Scientist: How does a nanobody grip a surface crowded with glutamates and aspartates, with methionines lying among them? That is the problem at this largely helical site on NADH dehydrogenase from Desulfurella.

The target sequence is: MERKIKKLSIIISRNGFEEVLPGLIMANGARMEGIDVMLFFTSFGLDAIIESTMDNLPLINKTHPELTMETMKQAMEKYDFPTIREFVEMIHDSGAKIYACRATVDLWGVKKEDFCPEVDDIISVGQFYTFSDDAQIIFT

The starting nanobody is: QVQLQESGGGLVQAGGSLRLSCVASGRGYKIESLVWFRQAPGKERKFVAAIYTRAIMFAESVKGRFTISRDNAKNTVHLQMNSLKPEDTAVYYCHSRDEPLRETYWGKGTQVTVSS

Here is the predicted structure of the unmutated complex.
Amino acid sequence: MERKIKKLSIIISRNGFEEVLPGLIMANGARMEGIDVMLFFTSFGLDAIIESTMDNLPLINKTHPELTMETMKQAMEKYDFPTIREFVEMIHDSGAKIYACRATVDLWGVKKEDFCPEVDDIISVGQFYTFSDDAQIIFT
Amino acid sequence: QVQLQESGGGLVQAGGSLRLSCVASGRGYKIESLVWFRQAPGKERKFVAAIYTRAIMFAESVKGRFTISRDNAKNTVHLQMNSLKPEDTAVYYCHSRDEPLRETYWGKGTQVTVSS
């Protein structure tokens, strides 16, 4: 059966550990299926691609008070689950494009050298739409 | 100093097979992940295949024709390339990351040439 979804743009806008993971999981899975992928990090989502913050995203969830970043890291290690950094590396290695939002970069005063190496460029929302032509778009 | 060394390249007729190897040495480095890229003359380096702790990934253009495996005892990753086509002609590079040190390593490349 010919695949109907050929191209996927995923916006990542939040900085909670558990809020960032679903978009990365979907992006990685899409690449494993041969789907063209672009990630667009905006707002607090930039924390997931900044070298100084990406390894220490906080758990935001309050309904599971027994979960801490320590217990999550232990579980992830036990089950060989990829970290945020590892997902970003895997997704980019496979040919996906990774972009940061120009507006957020300007508002926060982030510099290009603050980003992990996998960030391909800082682009505008207009460029996002140009690059997302014929794409399915997911906002997370 | 960590070094990655590719081997197994060469000249082969279309439809043939080659087996590439990438071995890591130095500083006690153990391969956790390894990515194969290729670069045709005048073109950008492109993803071919990768092996990670829990995943194997292939470019769509090579899926079904290439396989990837690791030999942890020899600190080596192999890329088996079957049903080769002239468009597979390129220099093949292996790439690996040392996550604790935040360093990356590249091999010097091995030429694969597929004649029609």

Colleague: Acidic groups are costly to bury without charged or hydrogen-bonding partners, while methionines suit nonpolar contact. Every structure and binding effect we discuss is inferred by computation, not observed. Numbering runs sequentially along each chain, without an antibody scheme.

Scientist: The first step is T53→E in the binder's CDR2, where the threonine has no steady target contact. What happens?

Colleague: Predicted affinity decreases sharply, and the complex cannot be modelled with confidence. The added negative charge is probably unwelcome near acids such as the target's D80. The starting design remains the current lead.

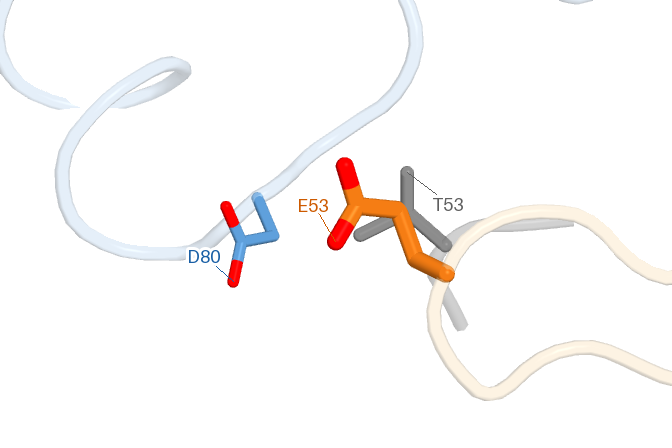
T53→E is laid onto the earlier pose near target D80, with the old side chain gray, the new one orange and target residues blue. In every panel, a dashed line is a polar contact in that particular model; the discussion ignores those that don't recur across predictions.

Scientist: What about R97→L in CDR3? The arginine rests against the target's E89 and forms salt bridges with E89, D93 and E118.

Colleague: The predicted effect is strongly negative, with no reliable pose. Leucine offers neither charge nor hydrogen bonds, so it presumably leaves that acidic cluster without a partner. Arginine stays.

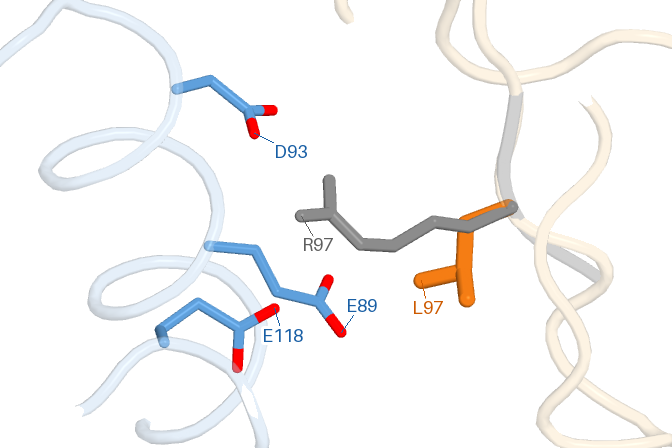
R97→L is overlaid on the earlier pose beside target E89, D93 and E118.

Scientist: In CDR2, Y52 lies against the target's M90 and hydrogen-bonds to D93. How does Y52→N fare?

Colleague: It is expected to reduce affinity greatly, and no dependable binding arrangement emerges. Asparagine can hydrogen-bond, but is probably too short to cover M90 and reach D93 as tyrosine does. The change is dropped.

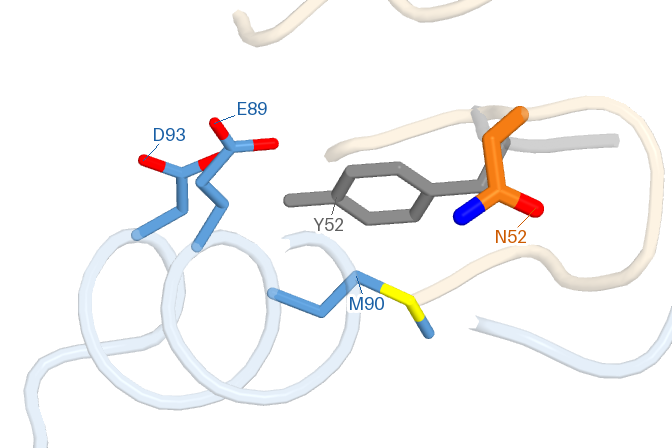
Y52→N is placed on the earlier pose with target E89, M90 and D93.

Scientist: The next step pairs R54→Y in CDR2 with E99→H in CDR3. R54 touches and forms a salt bridge with the target's D80, while E99 sits close to the like-charged target E89.

Colleague: Predicted affinity increases, and both changes enter the current lead. Y54 lies against the target's P82, E86 and M90, and H99 touches and hydrogen-bonds to E89. The binder's R102 also gains a salt bridge to target D55. Ring packing and relief of repulsion are both plausible reasons, but this step cannot separate them.

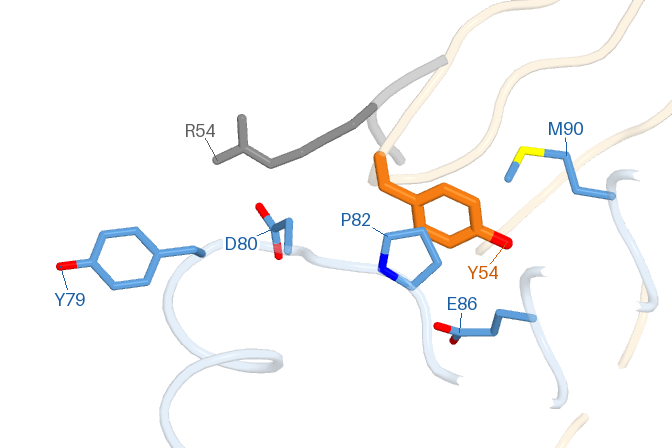
R54→Y is shown with target D80, P82, E86 and M90.

Scientist: Then comes Y54→N, replacing the ring that contacts the target's P82, E86 and M90.

Colleague: The predicted effect is negative, so tyrosine is kept. N54 touches D80 and P82 and hydrogen-bonds to E86 and the F81 backbone, but loses M90. Those polar contacts apparently do not repay the loss of a broad ring surface.

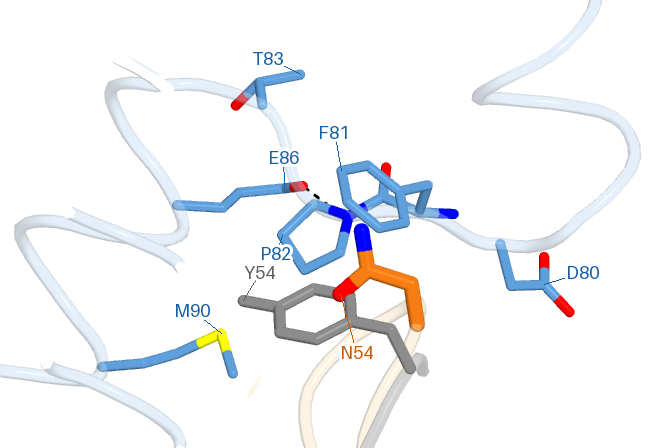
Y54→N appears among target D80, F81, P82, E86 and M90.

Scientist: And Y54→H, starting from those same tyrosine contacts?

Colleague: This is expected to enhance affinity, and it becomes the current lead. H54 nestles against the target's D80, F81, P82 and E86, hydrogen-bonding to E86 through both side chain and backbone. The binder's T53 backbone also bonds to E86, and its A55 meets M90. In CDR3, H99 shifts its packing from target E89 to R85, while R102 loses both its bridge to target D55 and its unfavorable closeness to R85. Histidine likely suits this spot by combining a compact ring with hydrogen bonding.

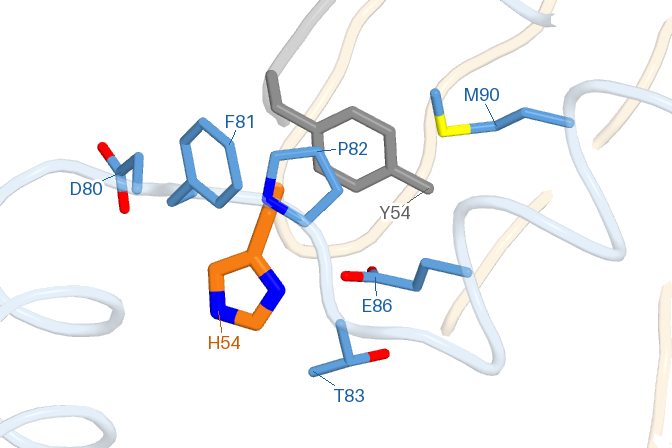
Y54→H is drawn with target D80, F81, P82, E86 and M90.

Scientist: In the current lead, R102 of CDR3 leans on the target's E51. What does R102→K do?

Colleague: Predicted affinity is essentially unchanged, and arginine is retained. Lysine only grazes E51, which suggests that close packing there contributes little, at least while the positive charge remains.

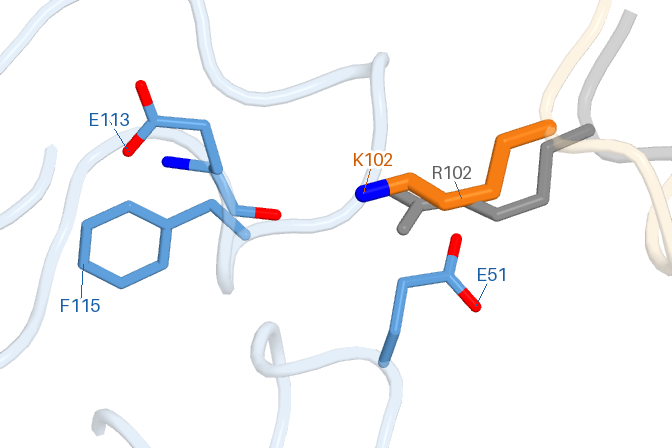
R102→K is shown near target E51, E113 and F115.

Scientist: What of R97→Q, a polar replacement for the arginine that bridges the target's E89, D93 and E118?

Colleague: Predicted affinity decreases steeply, so the change is discarded. Q97 makes just a hydrogen bond to E118, although the binder's T53 gains one to E86. A neutral amide seems a poor substitute for positive charge among these acids.

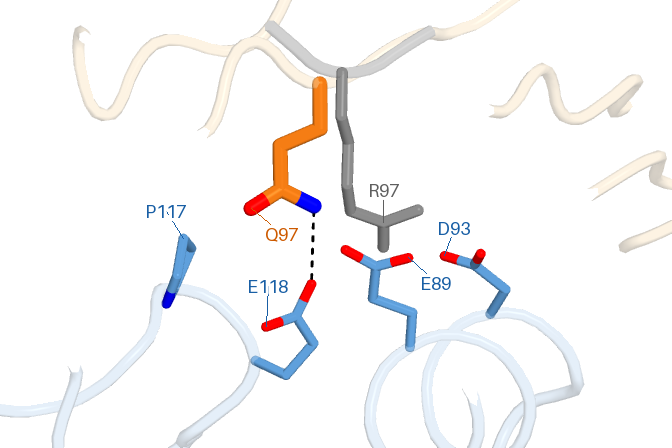
R97→Q is pictured with target E89, D93 and E118.

Scientist: H54→R restores the starting residue. The histidine contacts the target's D80, F81 and P82 and is hydrogen-bonded to E86.

Colleague: That is expected to reduce affinity, and histidine stays. R54 still touches D80, F81 and P82 and forms a salt bridge with E86. However, the backbone bonds from binder positions 53 and 54 to E86 disappear, as do the R97 bridge to E89 and the H99 contact with R85. The longer side chain may unsettle the surrounding fit more than its charge helps.

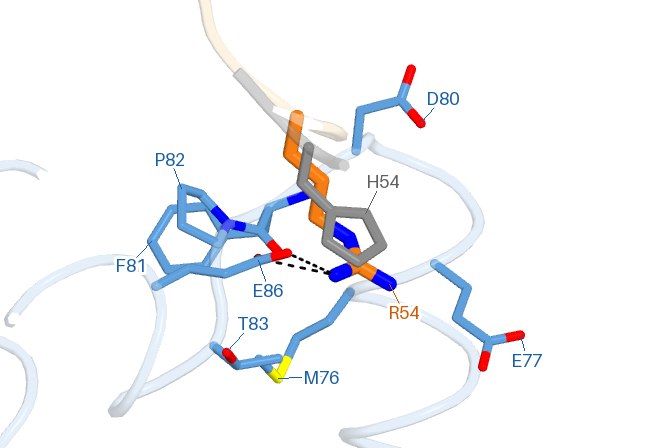
H54→R is displayed among target D80, F81, P82 and E86.

Scientist: The binder's F58, in CDR2, makes no lasting contact with the target. How about F58→M?

Colleague: The predicted effect is neutral, and phenylalanine remains. Methionine makes no lasting contact either, so this nonpolar exchange probably lies outside the working interface.

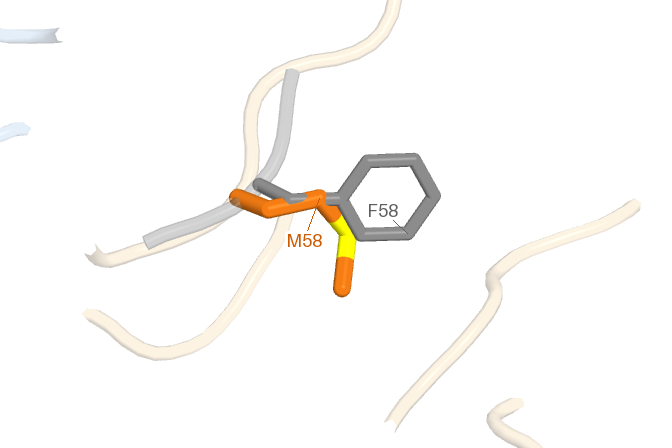
F58→M is shown with no target residue close enough to draw.

Scientist: R97→K keeps the charge of the arginine that rests on the target's E89 and pairs with E89, D93 and E118. What follows?

Colleague: Predicted affinity decreases, leaving the current lead as it is. K97 bridges D93 and E118 but loses E89, though the binder's H99 now packs against that residue. Arginine's broad guanidinium group can probably span the cluster in a way that lysine's single amino group cannot.

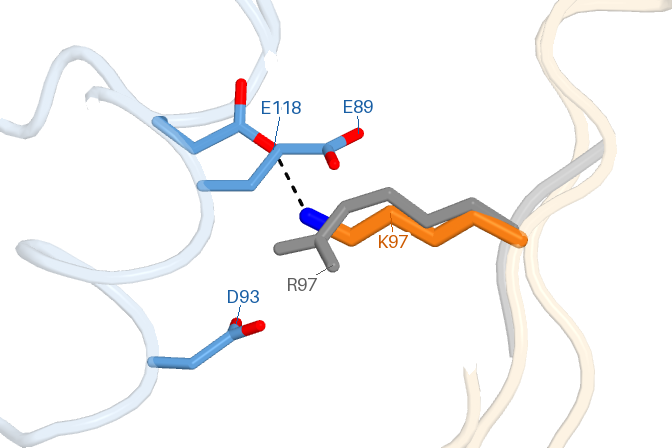
R97→K is drawn beside target E89, D93 and E118.

Scientist: Another step combines M57→Y in CDR2 with R97→H. M57 touches the target's M90, and R97 holds E89, D93 and E118.

Colleague: Together they have a large negative predicted effect and yield no trustworthy pose, so neither is kept. A short, mostly neutral histidine failing to span the acids would fit the other results at 97, but the tyrosine could contribute too.

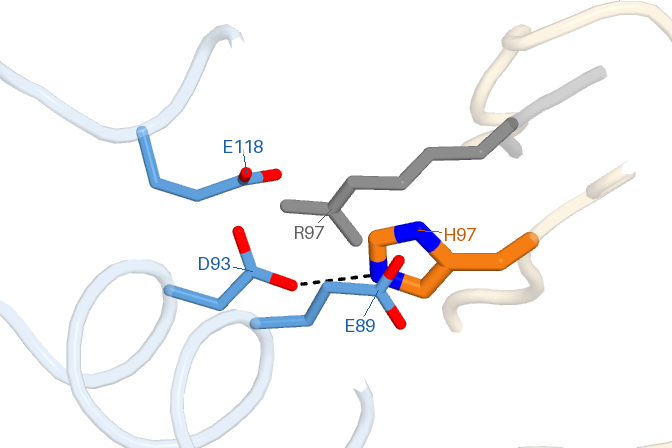
R97→H is shown with target E89, D93 and E118.

Scientist: What about Y52→F with A55→D, both in CDR2? Each original residue contacts the target's M90, and Y52 also hydrogen-bonds to D93.

Colleague: The pair is expected to reduce affinity severely, leaves the pose uncertain, and is set aside. Phenylalanine lacks the hydroxyl for D93, while aspartate brings negative charge to a methionine flanked by acids. Either or both could be responsible.

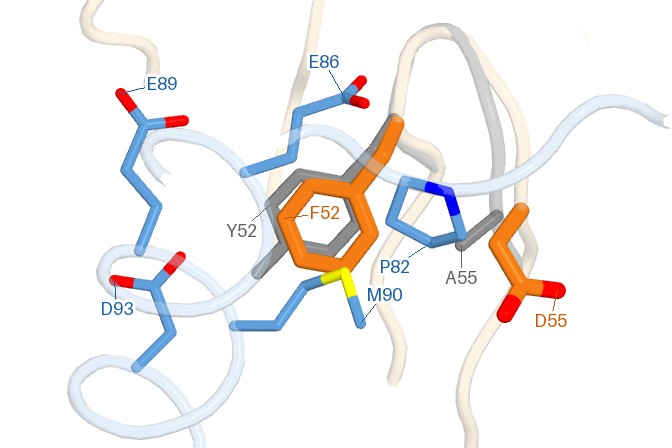
Y52→F and A55→D are laid onto the earlier pose near target E86, E89, M90 and D93.

Scientist: Next is M57→L alone, at the binder methionine that touches the target's M90.

Colleague: The predicted effect is positive, and leucine joins the current lead. L57 contacts the target's M32 as well as M90, and the framework residue F37 now meets target D93. The branched, less flexible side chain likely fits this nonpolar patch more snugly.

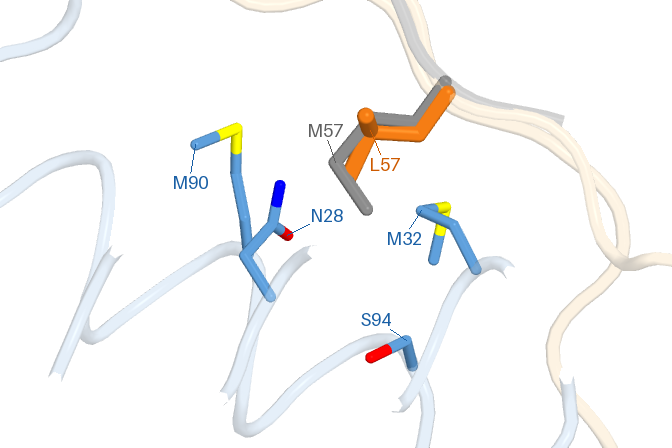
M57→L appears with target N28, M32, M90 and S94.

Scientist: In this background, R102 both touches the target's E51 and forms a salt bridge with it. What does R102→K do here?

Colleague: Predicted affinity holds about level, so arginine stays. Lysine makes only glancing contact with E51, suggesting that this particular bridge adds little, perhaps because it is exposed to water.

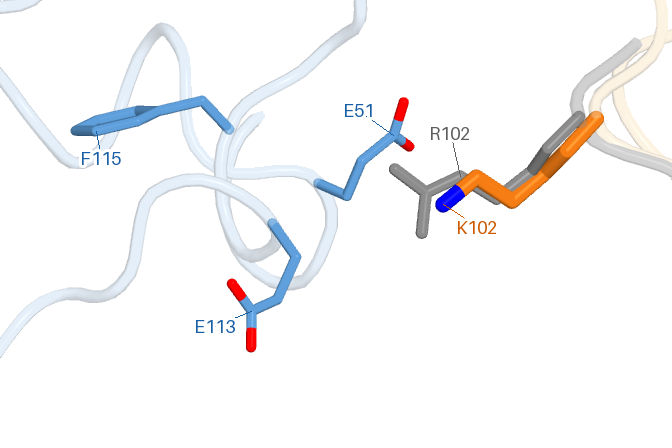
R102→K is pictured beside target E51, E113 and F115.

Scientist: And R97→K with L57 in place? The arginine still pairs with the target's E89, D93 and E118.

Colleague: Here predicted affinity decreases sharply, and the change is rejected. Lysine again keeps D93 and E118 but misses E89, and the binder's F37 loses its contact with D93. That extra loss may help explain the larger penalty, though the contacts do not settle it.

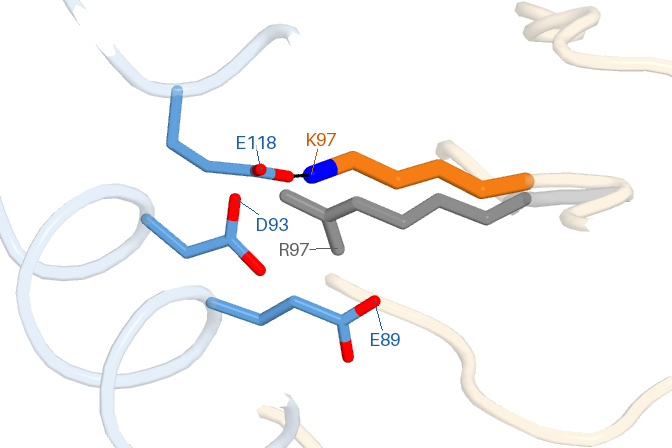
R97→K is displayed with target E89, D93 and E118.

Scientist: Y52→K puts a positive charge in place of the tyrosine that covers the target's M90 and bonds to D93. How does it fare?

Colleague: The predicted effect is heavily negative, with no convincing pose, so tyrosine stays. Even beside an acid, charge apparently cannot replace a ring against methionine and a well-placed hydroxyl.

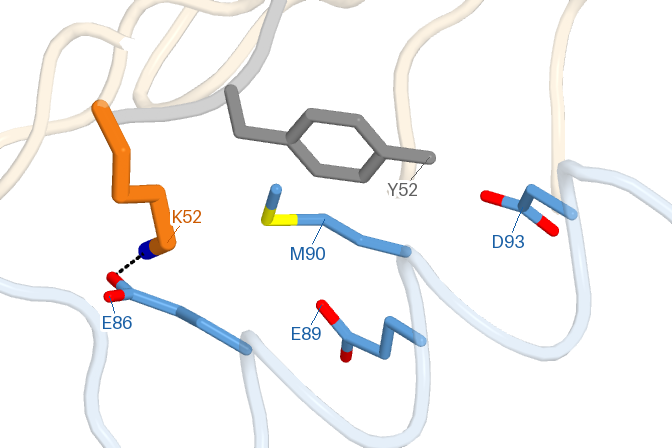
Y52→K is overlaid on the earlier pose near target E86, E89, M90 and D93.

Scientist: Which design comes out best overall?

Colleague: The one carrying R54→H, M57→L and E99→H. Its predicted affinity is far higher than the starting design's, and its interface is modelled confidently.

Its sequence is: QVQLQESGGGLVQAGGSLRLSCVASGRGYKIESLVWFRQAPGKERKFVAAIYTHAILFAESVKGRFTISRDNAKNTVHLQMNSLKPEDTAVYYCHSRDHPLRETYWGKGTQVTVSS

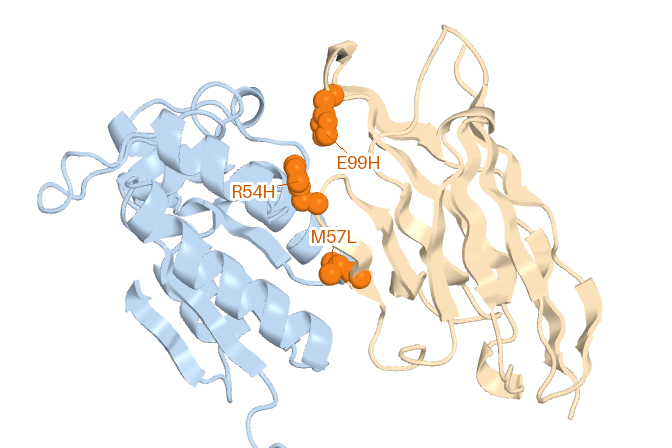
The whole final complex shows the target in pale blue and the binder in pale orange, with side chains that differ from the start as orange spheres.

Scientist: So what does this target want from a binder?

Colleague: The predictions favor arginine at binder position 97, spanning the target's E89, D93 and E118, and tyrosine at 52, covering M90 while bonding to D93. At 54 they favor histidine, which packs around P82 and, in the final model, hydrogen-bonds to E77 and E86. Leucine at 57 suits M32 and M90, with the binder's small A55 also against M90. H99 offers E89 a hydrogen bond in place of a like charge, although its benefit is never isolated.

The binder's V35, F37 and F47 pack around target D93, and its K63 bonds to the M32 backbone, but none of these is varied. Position 58 tolerates methionine, and 102 tolerates lysine.

The predictions argue against replacing R97 or Y52, and against adding acid to CDR2, most clearly at 53. Nor do they favor positive charge indiscriminately: at 52 and 54, a ring that can hydrogen-bond is expected to serve better.